Designing an antibody Fv against a Toprim domain protein

The target is a Toprim domain-containing protein from a Candidatus Woesearchaeota archaeon.

Target sequence: MEIEQLINNYKDFLVIVEGQKDCQCLQHLGFTHILILNKPLFAVVEEVVAQQPQKVVLLTDLDTAGKKLYRYLYKHLTRHGIPVDDTLRHFLFKETPVRQIEGLCSYLGLHKL

Starting Fv, numbered sequentially along each chain: VH: EVQLVQSGAEVKKPGASVKVSCKASGYDFDLYDIYWVRQAPGQGLEWIGEIDTDKGTTNFNEKFKSRATLTVDTSTSTAYLELSSLRSEDTAVYYCARDEDPLYWGQGTLVTVSS VL: DIQMTQSPSSLSASVGDRVTITCKASQNIYRSLAWFQQKPGKAPKGLIYSASNLHSGVPSRFSGSGSGTDFTLTISSLQPEDFATYYCQQLRSTPYTFGQGTKVEIK

Computed backbone of the complex, before any changes:
Amino acid sequence: MEIEQLINNYKDFLVIVEGQKDCQCLQHLGFTHILILNKPLFAVVEEVVAQQPQKVVLLTDLDTAGKKLYRYLYKHLTRHGIPVDDTLRHFLFKETPVRQIEGLCSYLGLHKL
Amino acid sequence: EVQLVQSGAEVKKPGASVKVSCKASGYDFDLYDIYWVRQAPGQGLEWIGEIDTDKGTTNFNEKFKSRATLTVDTSTSTAYLELSSLRSEDTAVYYCARDEDPLYWGQGTLVTVSS
Amino acid sequence: DIQMTQSPSSLSASVGDRVTITCKASQNIYRSLAWFQQKPGKAPKGLIYSASNLHSGVPSRFSGSGSGTDFTLTISSLQPEDFATYYCQQLRSTPYTFGQGTKVEIK
């Protein structure tokens, strides 16, 4: 599966990222529902649960700190009945050198301005 | 591949303690919680508690809180359940599991409490 | 504690039958419900999380539905390997209680 096609499949779902630079990259790629981890994680979970999305895509960074954020969000969201889709995250980890989400746009050759 | 391998069966007398080990392999141990479930013979499943393998913090079913201790040894990627003041009602198979993906369970440890 | 009540406690069915198992929570658990399958002498196996989402590798004949207090596990066409005991578990609040189980036996 091509990475561009996979990204296209997830652009309309709620996606959670660590910071503003990650958000800017995903906006560039056409993501329309982006939530930044800019408050305590319990408050992020509460906000997502209140929205009752069909599912959530977690795109925290693929380094050690980002993996711990992923585990916390996955556990609490699924326990509150919010499904998490990790297909895109798993693809990035396994099939690309990308470990910082803000670097995804450079990897795809979109970072030109 | 992910594996959780538990210690062998135990036979205990009432009033004794038991310590069950759960050795994890095939993944980053400190990224996932470990939780414990037991099943008395011919009975259903009962959640005992969970431990954050990174911070060591725990959550317990209040039923067990005064008698149960959950610990981890990160150098060996091993989680432990210790249950004290054993009674015949504590006879069960004890399972460890990796928190967010219950498809990864230990094989179970039979603890028999008899006089 | 949140009580989880399954029905029926057991059922007998033939290969190819549609099987429905229900689970009722004593209070609103939203969609914080999982379903497990257990065969004798084995650890439980996860089937459904968040009320209706299949775990990877679980056959599509399994489905879950419901929210709030009433939940259903459905096996659309029972297969020989599906004879087992099924449990629901709520994950809304600790202790994360299980239903008492439903044993599905061959007729």

Every structure here is modeled, and every binding outcome is a prediction rather than a measurement.

The first design, VH E100->Q + VL S32->N + VL N53->Y, is predicted to bind worse than the start, which remains the parent sequence, the best so far. In the parent, VH E100 forms a salt bridge with target R71, VL S32 hydrogen-bonds to the target backbone at R79 and G81, and VL N53 rests against target P83. The variant cannot be placed reliably, so disruption of these contacts is only a plausible cause.

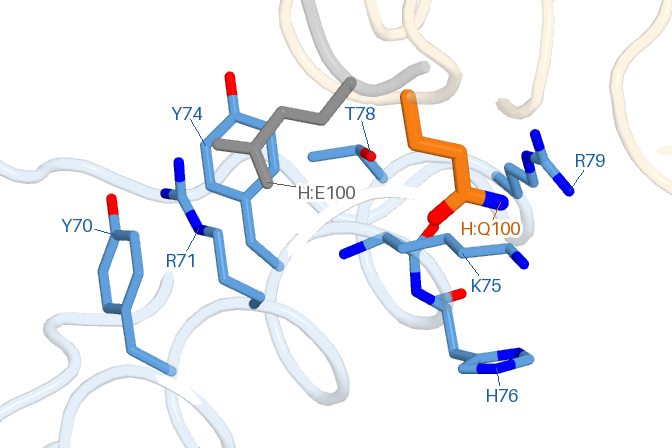
VH E100->Q is overlaid on the parent pose near target R71 and Y74, with the old side chain gray, the new one orange and target residues blue. Only one of the repeated predictions is pictured each time, with dashes for its possible hydrogen bonds; some don't hold up in repeat predictions, and the text doesn't count them.

VH D30->Y + VH Y32->F comes out behind the parent in the prediction. VH D30 only grazes target K68, while VH Y32 lies against target R71 and hydrogen-bonds to it. Losing an acid and a hydroxyl beside these basic residues may hurt, though the new pose is uncertain.

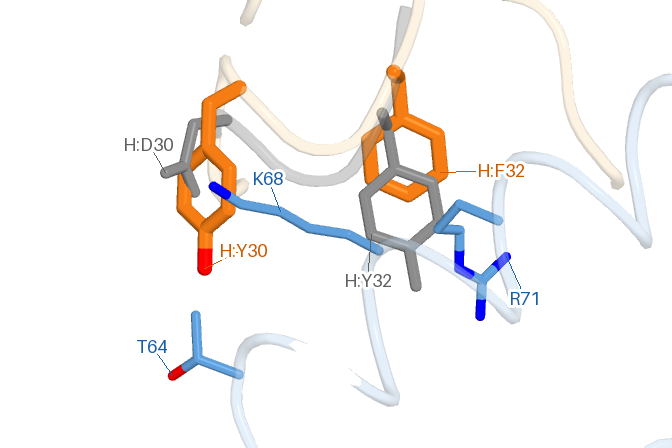
VH D30->Y + VH Y32->F is shown with target T64, K68 and R71.

VH K55->E is predicted to diminish binding. The lysine has no steady target contact and the variant has no dependable pose, so the contacts offer no explanation.

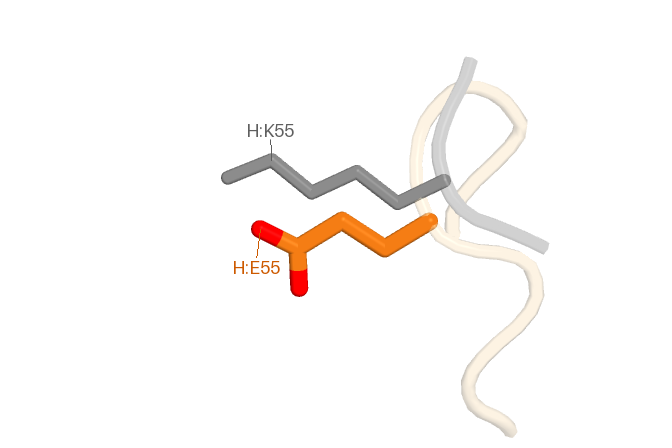
VH K55->E is overlaid on the parent pose, with no target residue close enough to draw.

VH P102->W is predicted to boost binding and enters the parent sequence. The proline makes no lasting contact, whereas the tryptophan brushes target R79. Meanwhile, VH L31 loses its packing against target R71. So light a new contact hardly explains the gain.

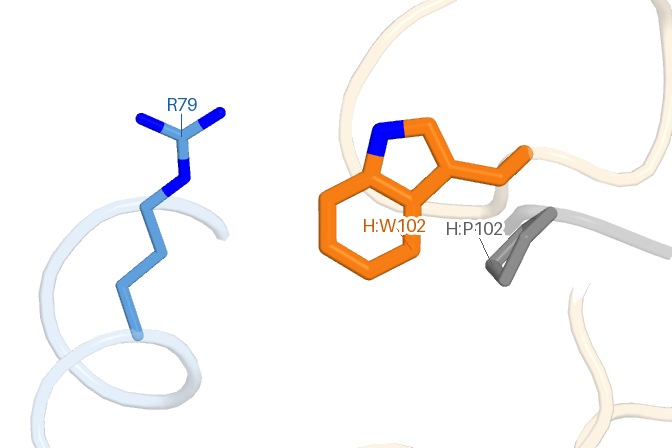
VH P102->W is shown with target R79.

VH D52->E + VL Y49->I + VL Y96->F comes out ahead in the prediction, and all three swaps are kept. VH E52 just reaches target Y72, where the shorter aspartate had no steady partner. VL I49, in the framework, keeps the tyrosine's contact with target T78 and adds R79. VL position 96 skims target R79 with either ring. The extra packing may help, but no swap is tested alone.

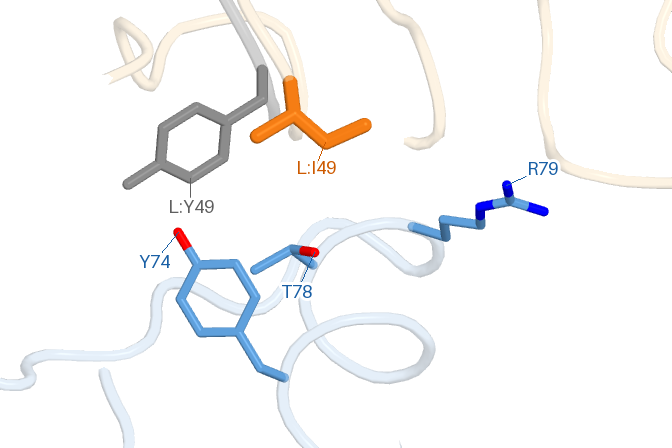
VL Y49->I is shown with target Y74, T78 and R79.

VH D99->E + VH E100->G + VL L91->Y is expected to enhance affinity and becomes the parent sequence. VH E99 retains the salt bridge to target R79 but loses the one to K75. VH G100 gives up the bridge to target R71 and only grazes Y74 and T78, while VL Y91 leans on target T78 where leucine met R79.

The whole pose shifts too. In CDR-H1, VH D28 gains a salt bridge to target K67, VH D30 a backbone hydrogen bond with target R71, and VH L31 trades target K68 for Y70. Other contacts go, including the bridge from VH E50 to target K75. Removing a side chain from CDR-H3 may let the Fv settle differently, although the swaps share the credit.

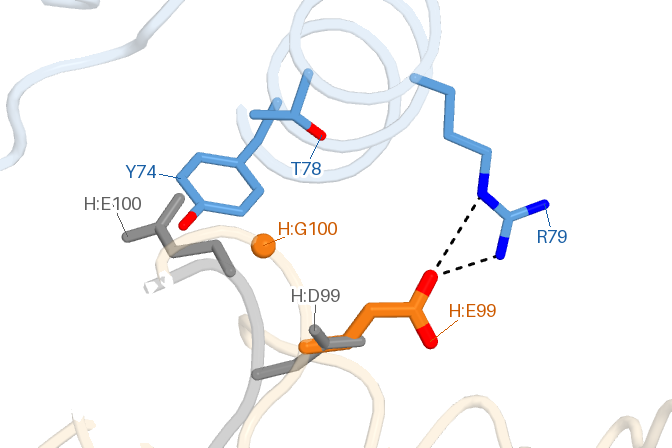
VH D99->E + VH E100->G appears near target Y74, T78 and R79, with the old binder overlaid on the new pose.

VH L103->M is predicted to be tolerated, leaving binding about the same. Neither side chain steadily engages the target, and the parent keeps leucine.

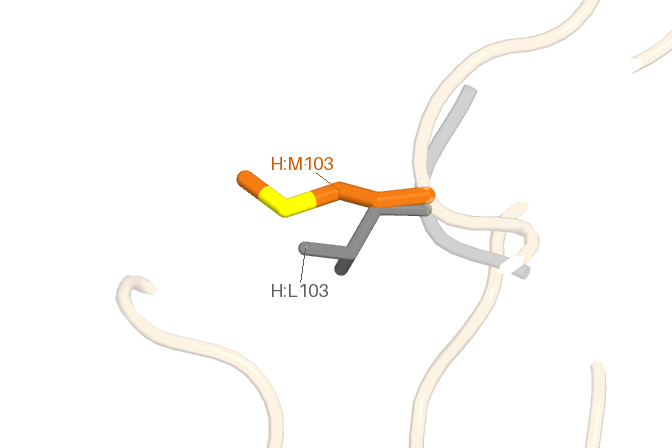
VH L103->M is shown with no target residue close enough to draw.

VH L31->V + VH D33->Y + VH E50->D is predicted to be severely damaging. In the parent, VH L31 sits against target K67 and Y70, VH D33 pairs with target R71 and K75, and VH E50 pairs with target R79. Removing one acid and shortening another could break these salt bridges, but there is no trustworthy pose to confirm it.

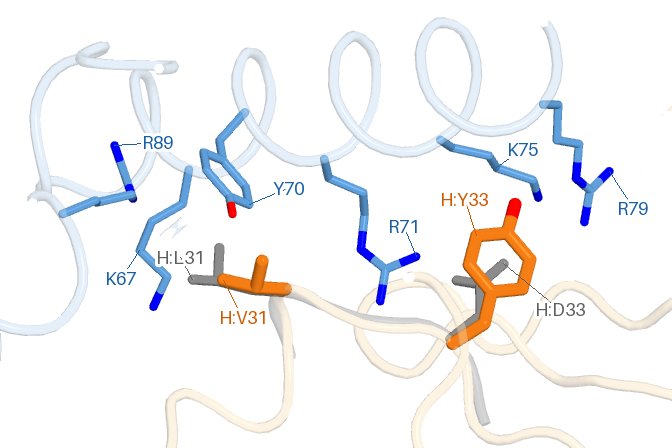
VH L31->V + VH D33->Y is overlaid on the parent pose near target K67, Y70, R71 and K75.

VH D28->E + VH E52->K + VL S50->D is predicted to bind far worse. VH E28 preserves the salt bridge to target K67, but VH K52 puts a positive charge beside target K75, replacing attraction with likely repulsion. VL D50 stays against target P83 yet loses the serine's hydrogen bond to the G81 backbone. VL S32 also loses its bond to that backbone, and VH E99 its bridge to target R79, so both chains may contribute to the drop.

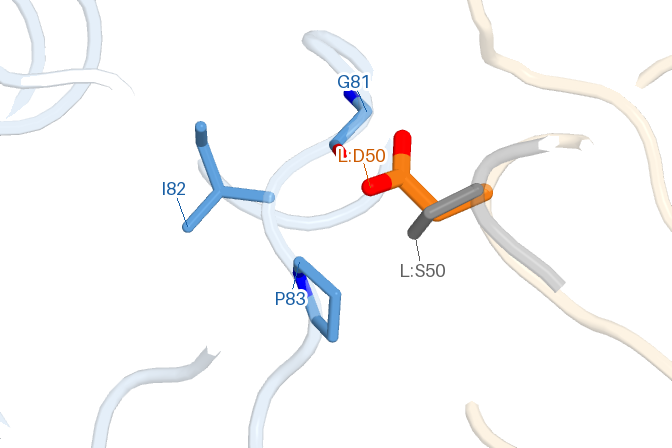
VL S50->D is shown with target G81, I82 and P83.

VH Y32->N is expected to reduce affinity. In the current pose, the tyrosine lies against target Y70 and Y74 and hydrogen-bonds to Y70 and D86. Asparagine only skims target R71 and Y74, probably being too short to cover this aromatic patch.

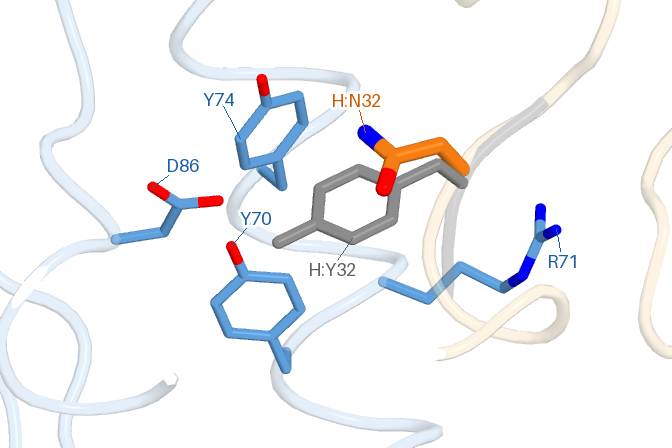
VH Y32->N is shown with target Y70, R71, Y74 and D86.

VL Y91->L + VL R92->F + VL F96->Y falls far behind in the prediction. The parent's CDR-L3 residues meet target T78, H80 and R79, respectively, and the variant's placement is uncertain. Two swaps restore starting residues, but the pose has since moved, so VL F92 cannot take the blame alone.

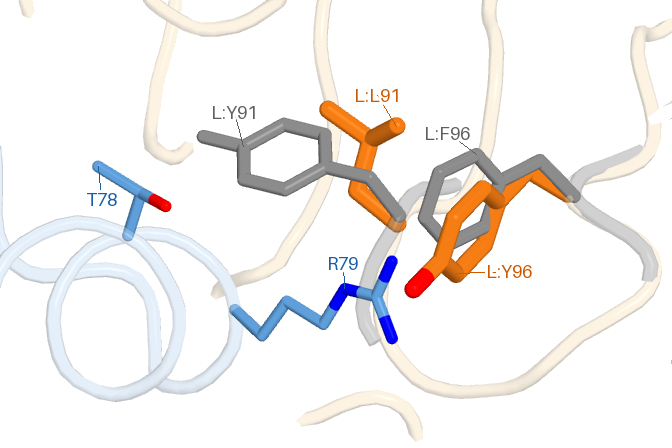
VL Y91->L + VL F96->Y is overlaid on the parent pose near target T78 and R79.

VH K55->E + VL I49->Y is predicted to be advantageous, and both swaps join the parent sequence. VH E55 forms a salt bridge with target K68 where lysine had no steady partner, and the restored VL Y49 settles against target P83, which isoleucine only brushed. VH E99 trades its bridge to target R79 for packing against Y74, and VH D101 no longer sits near the like-charged target D86. VH K55->E alone was unfavorable earlier, so its value seems to depend on context, perhaps because the shifted pose brings target K68 within reach.

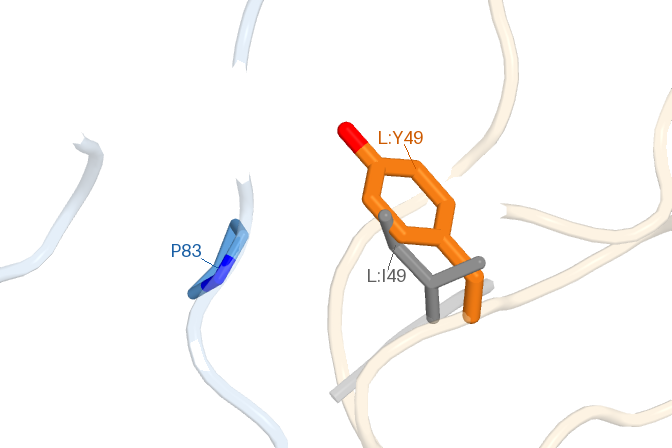
VL I49->Y is shown with target P83.

VH G100->E is predicted to diminish binding sharply. Where glycine grazes target Y74, glutamate presses against it and adds a backbone hydrogen bond, while VH E99 loses its own contact there. The neighbors may compete for space, though the contacts do not explain so large a loss.

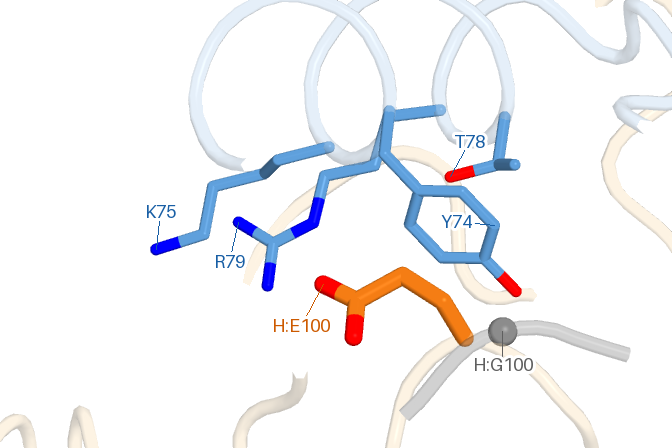
VH G100->E is shown with target Y74, K75, T78 and R79.

VH L31->N + VH D54->E + VH G100->L comes out behind in the prediction. VH N31 keeps the leucine's contacts and adds a hydrogen bond to target R89, VH E54 holds the bridge to target R71, and VH L100 reaches target Y74, V84 and D86. However, VH D33 and VH T53 lose their bonds to target R71, and VH E52 switches from target K75 to R71. Disturbing this network may outweigh the new contacts.

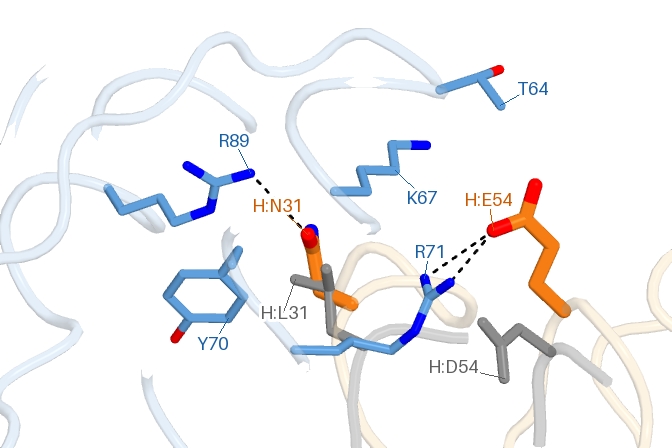
VH L31->N + VH D54->E is shown with target K67, Y70, R71 and R89.

VH D54->T + VL Y30->R + VL T94->Y is predicted to bind worse. VH T54 still touches target R71 but cannot form the aspartate's salt bridge. VL R30 keeps the contact with target H80, and VL Y94 hydrogen-bonds to target R79, which threonine only skimmed. VL R92 also lets go of target H80, and that loss or the missing bridge could account for the result.

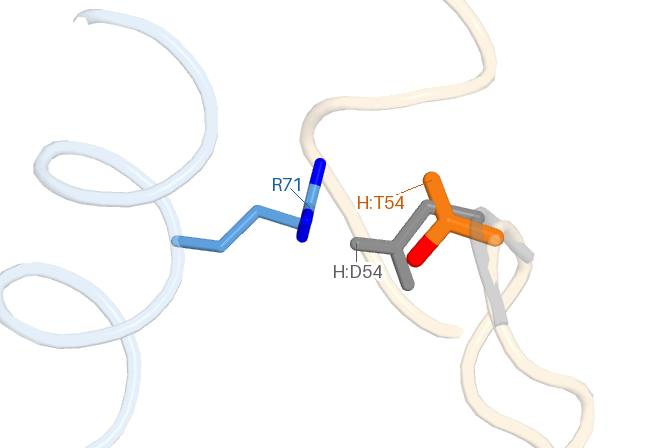
VH D54->T is shown with target R71.

VH E99->M + VL Y30->A + VL Y91->E is expected to reduce affinity greatly. VH M99 keeps the contact with target Y74 and adds K75. However, VL A30 scarcely reaches target H80, and VL E91 leaves target T78 for a glancing contact with R79. Losing the packing of both tyrosines is a likely cost.

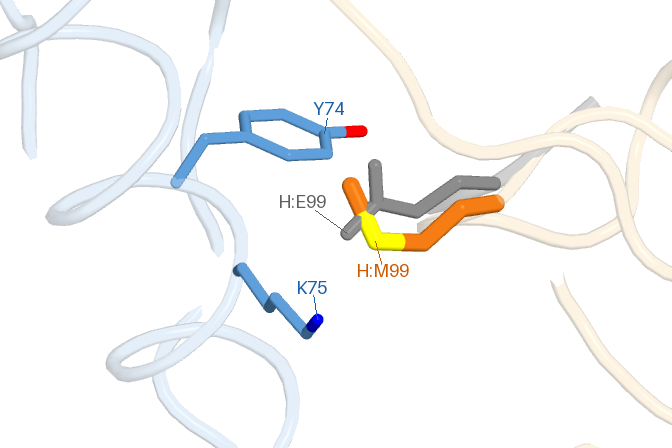
VH E99->M is shown with target Y74 and K75.

VL S50->I + VL R92->Y is predicted to be damaging. Both new side chains still touch the target, but the serine's hydrogen bond to the target G81 backbone and the arginine's to target H80 disappear. VL Y30 and VL Y91 lose their packing as well, suggesting that these polar contacts help seat VL.

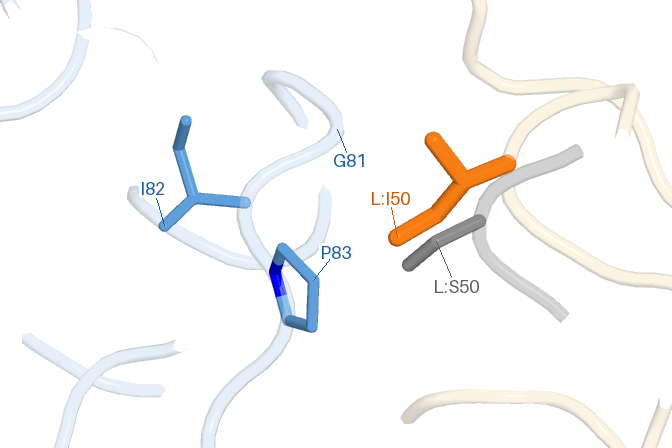
VL S50->I is shown with target G81, I82 and P83.

The best design overall carries VH D52->E + VH K55->E + VH D99->E + VH E100->G + VH P102->W + VL L91->Y + VL Y96->F. It is predicted to bind far better than the start, with a confidently modeled interface.

Final sequence: VH: EVQLVQSGAEVKKPGASVKVSCKASGYDFDLYDIYWVRQAPGQGLEWIGEIETDEGTTNFNEKFKSRATLTVDTSTSTAYLELSSLRSEDTAVYYCAREGDWLYWGQGTLVTVSS VL: DIQMTQSPSSLSASVGDRVTITCKASQNIYRSLAWFQQKPGKAPKGLIYSASNLHSGVPSRFSGSGSGTDFTLTISSLQPEDFATYYCQQYRSTPFTFGQGTKVEIK

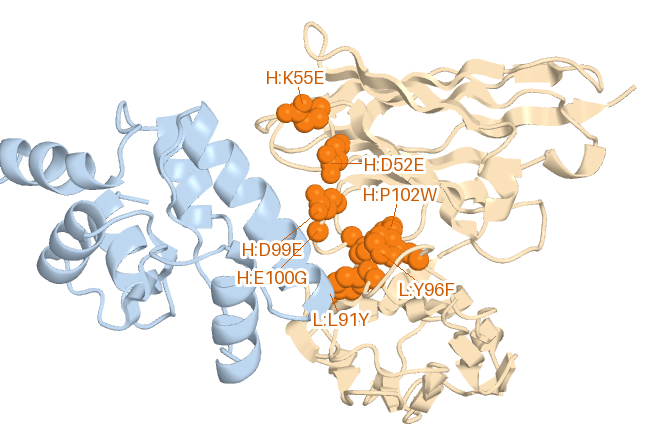
The final complex shows the target in pale blue and the binder in pale orange, with side chains that differ from the start as orange spheres.

Against this target, the predictions favor an acidic VH surface facing the basic helix. VH D28 and D30 pair with target K67, VH E55 with target K68, VH D33 and D54 with target R71, VH D33 and E52 with target K75, and VH E50 with target R79. VH R98 supplies the opposite charge for target D86. Around target Y70 and Y74, the preferred arrangement is leucine at VH 31, tyrosine at VH 32 and, in the final pose, glycine at VH 100.

On VL, the predictions favor small serines at 32 and 50 for hydrogen bonds to the target backbone around G81, and arginine at 92 for target H80. Aromatic rings at VL 30, 49, 91 and 96 cover target H80, P83, T78 and R79, respectively. Many of these preferences rest on combined swaps or modeled contacts alone. With that caution, the predictions argue against a positive charge beside target K75, removing the acids around target R71, shrinking the contacting tyrosines, or adding bulk at VH 100 or VL 50.